The target is a restriction endonuclease from Pseudomonadota, possibly a single domain of it.

Target sequence: MKTKTQYIAPMSLWLVVRKRYNERGLFIEPAWVGVGDGKHDGPAIFTSRILAGIYAHMRNKYYASDDSNNWGIISLQKFDLLQHVRACNGKLFCMMTFGFSFEDAHSIIVKTGAPRIRYVPLPFEPPADTDEITFLFNQWAFDFIRNELRSIGLPKYEEELEAIDELSDDEFEATLKLAISRVNVCREPTERDKSLWGVYSPSHEAWISGDEIPCTSPDEHSARMMH

Starting nanobody, numbered sequentially along the chain: EVQVVESGGGLVQPGGSLRLSCAASGFDFDNDESLLAWYRQAPGNQHERVAIISVRGLTDYRDSVKGRFTISRDNAKNTGYLQMNSLKSEDTAVYYCATSQNGVLSNSKSHGYWGQGTQVTVSS

In silico complex, binder last:
Amino acid sequence: MKTKTQYIAPMSLWLVVRKRYNERGLFIEPAWVGVGDGKHDGPAIFTSRILAGIYAHMRNKYYASDDSNNWGIISLQKFDLLQHVRACNGKLFCMMTFGFSFEDAHSIIVKTGAPRIRYVPLPFEPPADTDEITFLFNQWAFDFIRNELRSIGLPKYEEELEAIDELSDDEFEATLKLAISRVNVCREPTERDKSLWGVYSPSHEAWISGDEIPCTSPDEHSARMMH
Amino acid sequence: EVQVVESGGGLVQPGGSLRLSCAASGFDFDNDESLLAWYRQAPGNQHERVAIISVRGLTDYRDSVKGRFTISRDNAKNTGYLQMNSLKSEDTAVYYCATSQNGVLSNSKSHGYWGQGTQVTVSS
């Protein structure tokens, strides 16, 4: 029986995925991020269709190759995290990704072939004995993300995302190409920590960036750790 | 003790309306991770989600009820509602209110807090 998971969030959520094969056949692998300790890691889940598209594009362009390196995007509603969490001993982290790190006002950081992202880690630990769940993401994460976007001049960014979600594939691809053309890539960033981050704003046809708000809690501090 | 009690079920003709109520007690309905949902079960079927609402008013509906059913909640009264309009025979089921304090519900009654159910029958 297929397991069904419904996710409740204030916006559509997106994954970056690729097709892979394992001992059970075809497998859809999400881009996996975190601190690298195997315990606070999990799928990157994008709060924006366009940010997910940019991430997939940069990963396809700059990552050192293997034959299966063909990243695309999928709606989280079409992806079953429940089966993946069971392979992770019942717990993983959803890395709620809301922007990219910048080297300077014109360049996003793509160090090891993947864009450096800004995210809030949210635990996902569903009941072990269910074949269908409804999961509400922690609303504090979206309050934090909304406040960060306000601080860089985008208090209504969520409204732009609804319009992007409704684009056809061809319209979305055109929007994505424009976004990519409007930013440079820094592959050899300076070694000091960067507080500069941003997003592409379709309504402004521009990248909008600014410094992060000073961290005031352990959860906000963890969200600013980069890999 | 946590209690969840449904009311408002009954027999109605096709095209009719019913309003279900869900009274909860013994926990904080105003919790930011609180979920309230309506599930239904017809004989021989699993529980299916009908509608869900978060404390902040985020909703989702089963496609077959969109535009006909409206979920709402009054956090001050610890009460949830399901307004059912344009009822069809396929809406006939036992309707359950289910609540959660940790942002997770499942189709299993062993997770979250469920009421006893209220019968809705749509028949001419």

All structures and binding effects described here are computed predictions, not measurements.

The first variant changes the binder's Arg56 to Val, in CDR2, and predicted affinity falls sharply. Arg56 rests against the target's Gln139 and forms a salt bridge with its Asp143, despite the target's positive Arg146 nearby. With valine, the model finds no reliable binding position, plausibly because both reach and charge are lost. The starting design remains the reference, the best so far.

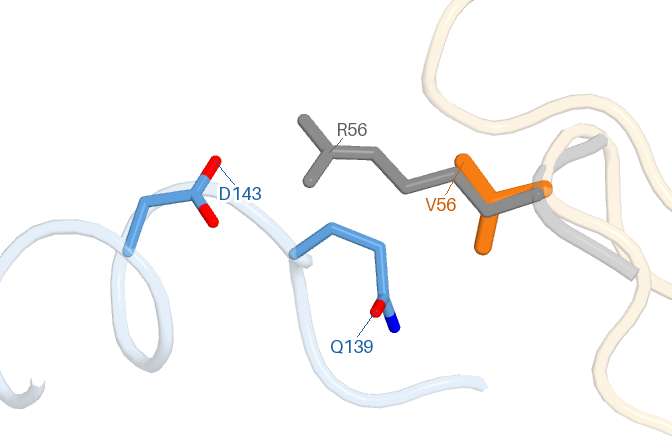
Arg56 to Val, with the old side chain in gray, the new in orange, and target residues Gln139 and Asp143 in blue. Dashes in these pictures mark polar contacts in a single prediction; some don't hold up in repeat predictions, and the text doesn't count them.

Mutating Leu58 to Arg, also in CDR2, is predicted to diminish binding greatly. Leucine lies on the target's Ile8, Ala9 and Pro10, whereas the variant has no dependable modelled complex. This nonpolar patch probably offers little compensation for stripping water from a charged side chain.

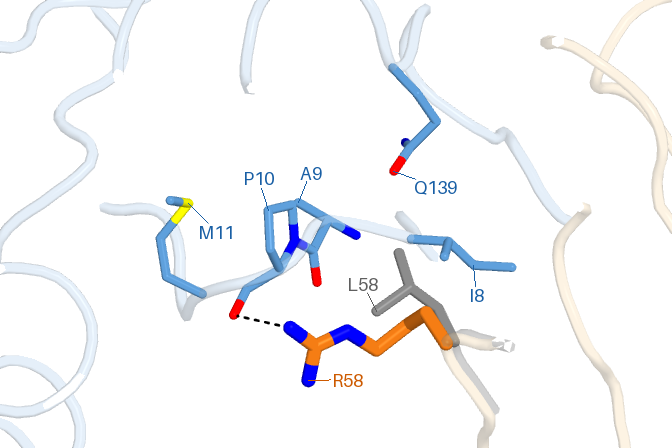
Leu58 to Arg beside target residues Ile8, Ala9 and Pro10.

A variant combining Ile52 to His, Arg56 to Asn and Leu105 to Arg underperforms badly in silico. In the reference, the target's Thr134 touches Ile52 of CDR2 and shares a backbone hydrogen bond with Leu105 of CDR3. The variant cannot be placed reliably. Losing the Arg56 salt bridge may contribute, but the three effects are inseparable.

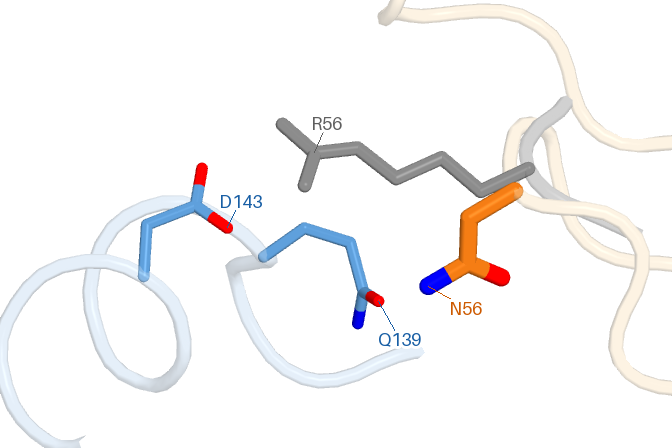
Arg56 to Asn, overlaid on the reference pose, with target residues Gln139 and Asp143.

Changing Gly103 to Ile in CDR3 makes the nanobody far less likely to bind, by the model. Gly103 forms a backbone-to-backbone hydrogen bond with the target's Leu136, and no convincing complex emerges with isoleucine. The close approach may need glycine's small size or its unusual backbone freedom.

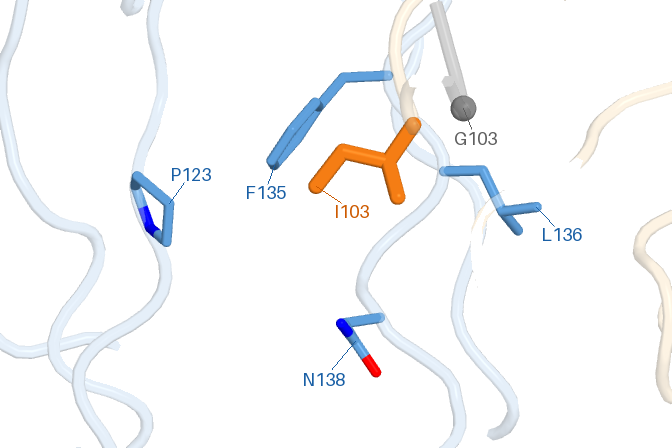
Gly103 to Ile near target residues Phe135, Leu136 and Asn138.

Mutating Ser106 to Thr in CDR3 is predicted to boost binding. Serine sits against the target's Ile133, while threonine contacts its Thr130. Threonine keeps the hydroxyl and adds a methyl group, which may fit this target loop better or restrain the binder's backbone. The variant becomes the reference.

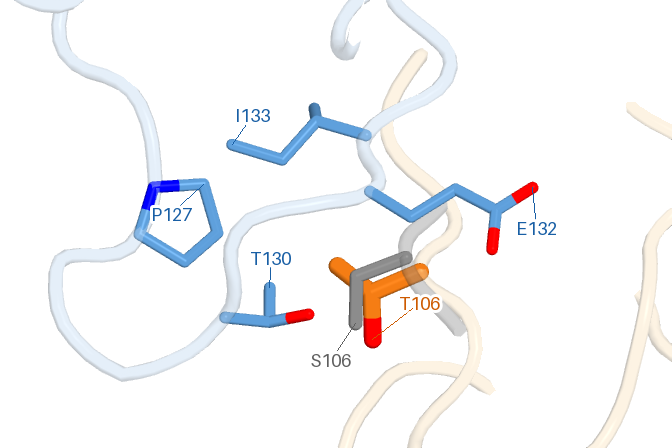
Ser106 to Thr with target residues Pro127, Thr130, Glu132 and Ile133.

With Arg56 to His, predicted affinity drops far below that of the new reference. As with valine, the model cannot settle on a binding position. Histidine is shorter than arginine and mostly uncharged at neutral pH, so it is probably a poor partner for the target's Asp143.

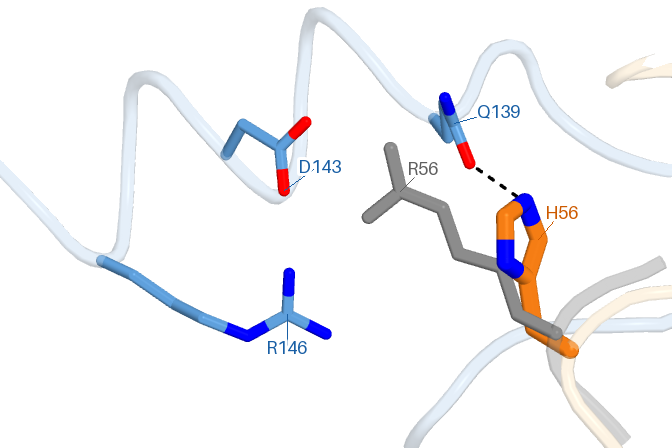
Arg56 to His beside target residues Gln139, Asp143 and Arg146.

The next variant joins Glu33 to Gly in CDR1 with Val55 to Ala and Asp60 to Ser in CDR2, and it outperforms the reference in silico. Position 33 only grazes the target before and after, and position 55 makes no lasting contact. Ser60 keeps aspartate's hydrogen bond and packing with the target's Gln6, so that contact needs no charge. Elsewhere, the binder's framework Arg49 gains packing against target Glu132 and a hydrogen bond to the backbone of target Ile133, which the binder's Thr106 now also touches. Removing two negative charges may ease the approach to an acidic stretch of the target, though no single mutation can be credited. All three join Thr106 in the reference.

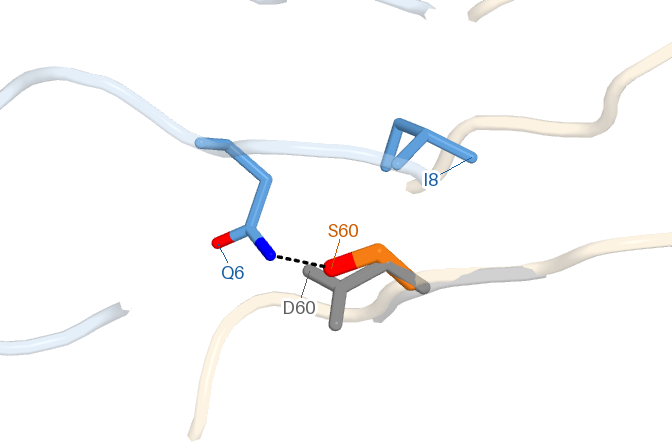
Asp60 to Ser with target residues Gln6 and Ile8.

Changing Ser34 to Pro in CDR1 is predicted to diminish binding severely. Serine's faint contact with the target's Leu136 disappears, and the binder's Thr106 loses touch with target Ile133. Such small changes hardly explain the result; proline may distort the loop.

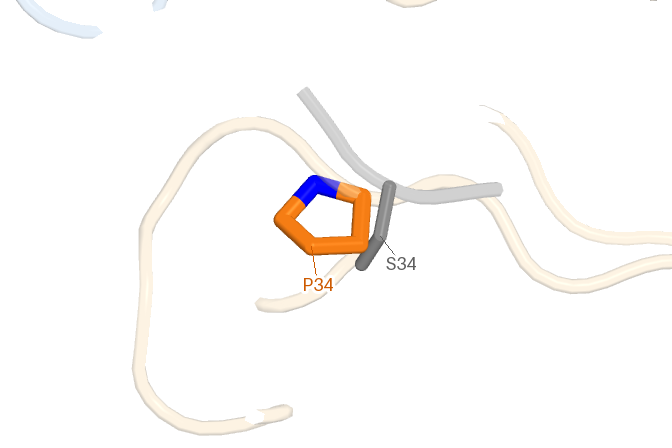
Ser34 to Pro, with no target residue close enough to be drawn.

Together, Ser34 to Tyr, Gly103 to Pro and Asn107 to Leu leave the nanobody much less likely to bind, by the model. No trustworthy complex is found. Proline lacks a backbone amide hydrogen and could upset the pairing with target Leu136, while leucine's side chain cannot reproduce the hydrogen bond from Asn107 to target Glu132. Any of the three mutations could be responsible.

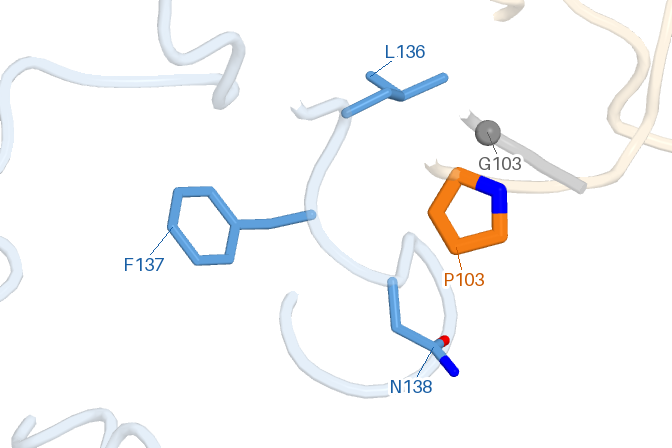
Gly103 to Pro near target residues Leu136, Phe137 and Asn138.

A variant carrying Leu58 to Phe, Val104 to Ile and Thr106 to Ser underperforms in silico. Phe58 touches the target's Ile8 but loses its Ala9 and Pro10. In CDR3, Ile104 keeps valine's contacts with target Pro127 and Phe135, and Ser106 keeps target Thr130 but loses Ile133. The binder's Arg49 gains a hydrogen bond to target Gln6 while giving up its salt bridge and packing with Glu132 and its bond to Ile133. Poorer packing and reversal of the earlier threonine mutation may both contribute.

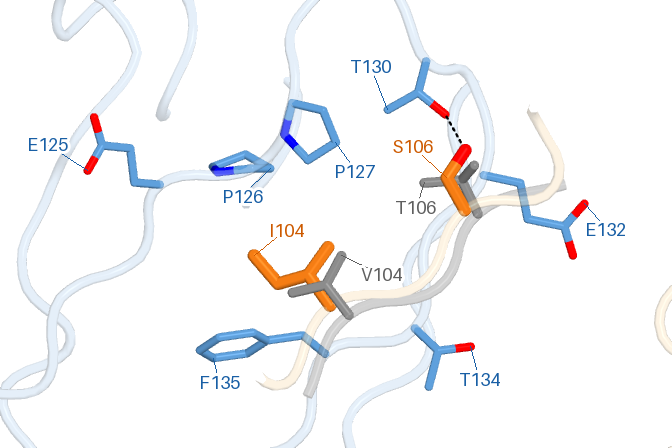
Val104 to Ile and Thr106 to Ser, with target residues including Pro127, Thr130 and Phe135.

When Leu35 to Phe, Leu58 to Asp and Thr106 to His are combined, predicted affinity falls steeply. In the reference, Leu35 of CDR1 leans on the target's Leu136. The variant's placement is uncertain, but aspartate would bring a charge to the target's nonpolar Ile8 patch, and the two rings might crowd their sites.

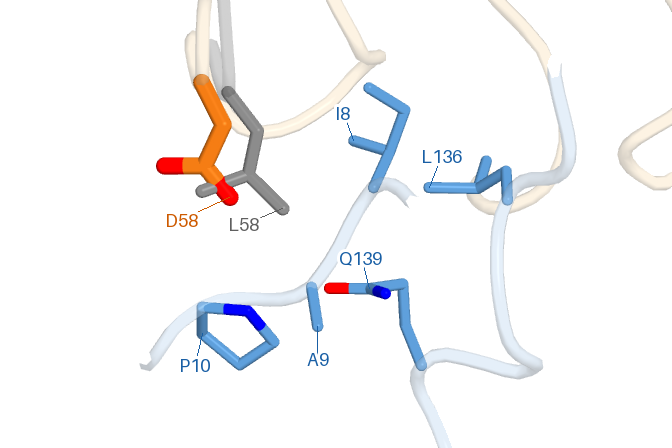
Leu58 to Asp, overlaid on the reference pose, near target residues Ile8, Ala9 and Pro10.

The Gly103 to Tyr variant underperforms by a wide margin in silico. Like isoleucine, tyrosine leaves the model without a credible complex. This strengthens the inference that backbone pairing with the target's Leu136 tolerates little bulk here.

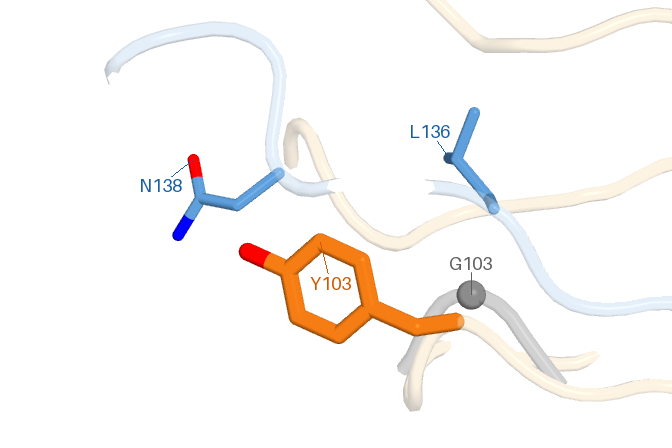
Gly103 to Tyr beside target residues Leu136 and Asn138.

Combining Gly33 to Met, Arg56 to Lys and Thr106 to Tyr is predicted to diminish binding greatly. Lysine preserves the charge facing target Asp143, but not arginine's broad hydrogen-bonding group, and tyrosine may be too large beside target Thr130 and Ile133. Without a reliable structure, the cause stays unresolved.

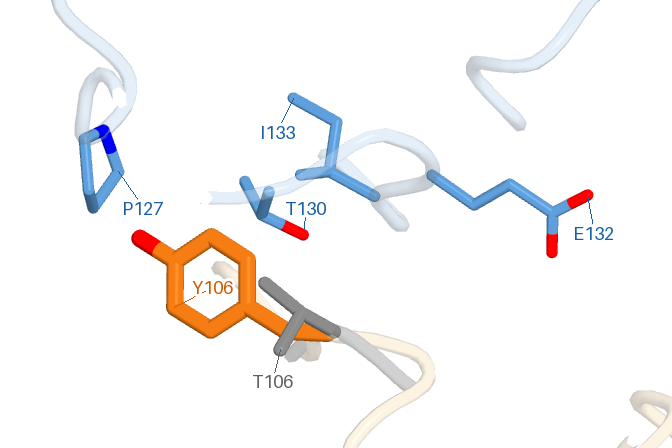
Thr106 to Tyr with target residues Pro127, Thr130, Glu132 and Ile133.

With Arg56 to Lys, Asn107 to Ser and His111 to Tyr, the nanobody is far less likely to bind, by the model. Lys56 keeps the salt bridge to target Asp143 but loses the packing on Gln139. In CDR3, Ser107 only brushes target Glu132, where asparagine packed and hydrogen bonded, while Tyr111 retains histidine's contact with target Pro127. The binder's Arg49 also loses its packing on target Glu132 and its bond to Ile133. A salt bridge from position 56 is thus apparently insufficient when these other contacts go.

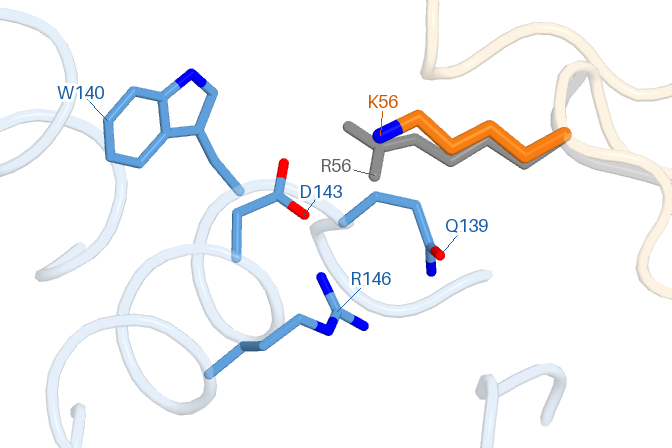
Arg56 to Lys with target residues Gln139, Trp140, Asp143 and Arg146.

For the combination of Leu35 to Val, Ser60 to Gly and Leu105 to Ser, predicted affinity plunges, and the binding position becomes uncertain. Valine may fall short of target Leu136, and glycine has no hydroxyl to offer target Gln6. Leu105 bonds to target Thr134 through its backbone, so that contact alone does not explain any cost of serine.

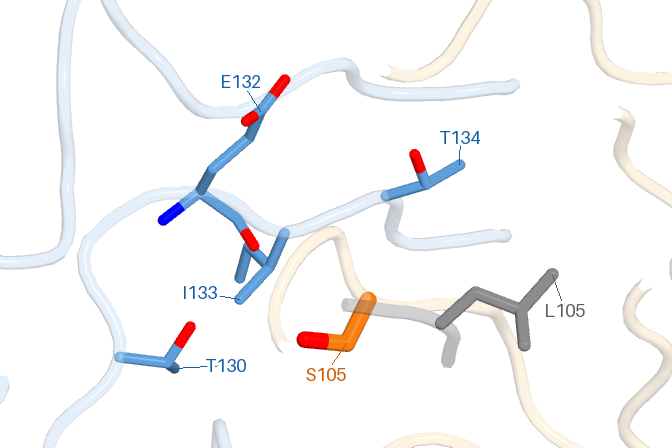
Leu105 to Ser, overlaid on the reference pose, near target residues Glu132, Ile133 and Thr134.

On changing Ile52 to Val in CDR2, predicted affinity rises. Valine, one carbon smaller, still rests on the target's Thr134, while the binder's Thr106 loses contact with target Ile133. The contacts do not explain the gain, although the smaller side chain may fit more easily. Val52 is carried into the reference.

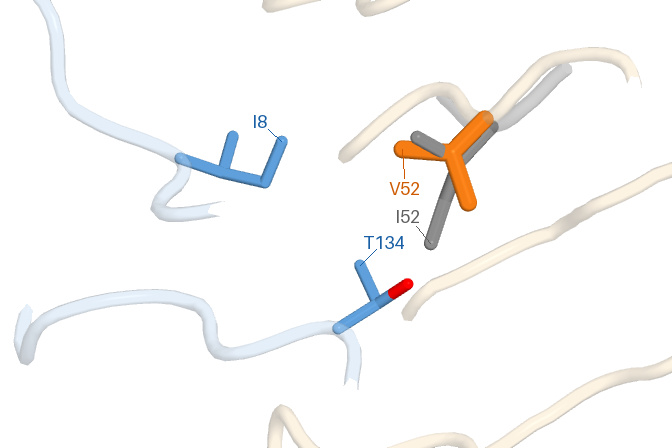
Ile52 to Val with target residues Ile8 and Thr134.

The Leu58 to Trp variant underperforms this reference in silico. Tryptophan keeps the target's Ile8 and Pro10 but trades Ala9 for Gln139, and the binder's Thr106 regains target Ile133. As with phenylalanine, an aromatic ring seems to match this patch less well than leucine.

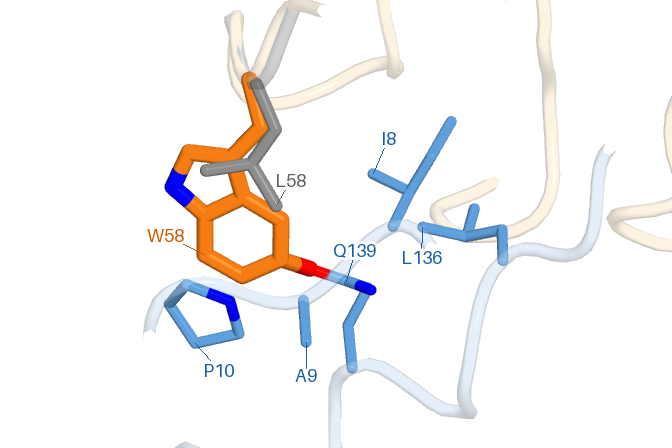
Leu58 to Trp near target residues Ile8, Ala9, Pro10 and Gln139.

The best design overall carries Glu33 to Gly, Ile52 to Val, Val55 to Ala, Asp60 to Ser and Ser106 to Thr. It far outperforms the start in silico, and its interface is modelled with confidence.

Final sequence: EVQVVESGGGLVQPGGSLRLSCAASGFDFDNDGSLLAWYRQAPGNQHERVAVISARGLTSYRDSVKGRFTISRDNAKNTGYLQMNSLKSEDTAVYYCATSQNGVLTNSKSHGYWGQGTQVTVSS

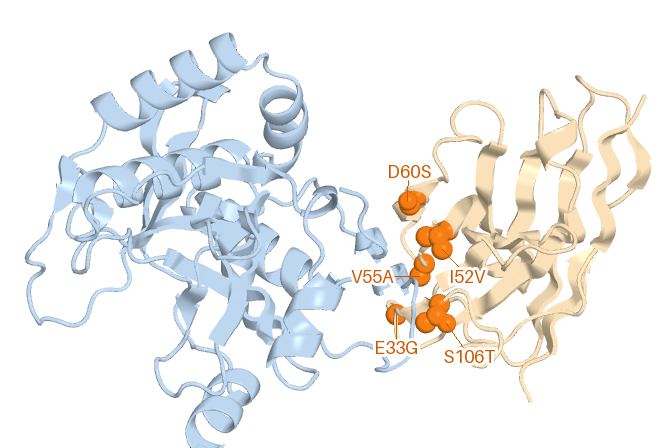
The final complex, with the target in pale blue, the binder in pale orange, and side chains that differ from the start as orange spheres.

The predictions favor a binder whose CDR3 pairs its backbone with the target's strand, Gly103 with Leu136 and Leu105 with Thr134. Position 103 is best left as glycine. Around this pairing, they favor moderately sized aliphatic side chains: Leu35 on target Leu136, Val52 on target Thr134, Val104 on target Pro127 and Phe135, and Leu58 on target Ile8, Ala9 and Pro10.

Among polar residues, they favor Arg56 against target Gln139 and Asp143, and threonine over serine at 106, beside target Thr130. The best design also keeps Arg49 bonded to target Ile133 and Thr134, Ser60 bonded to target Gln6, and Asn107 against target Glu132, though none of these is tested alone. The predictions argue against bulk at 103, a shorter neutral residue at 56, a charge or aromatic ring at 58, and proline at 34.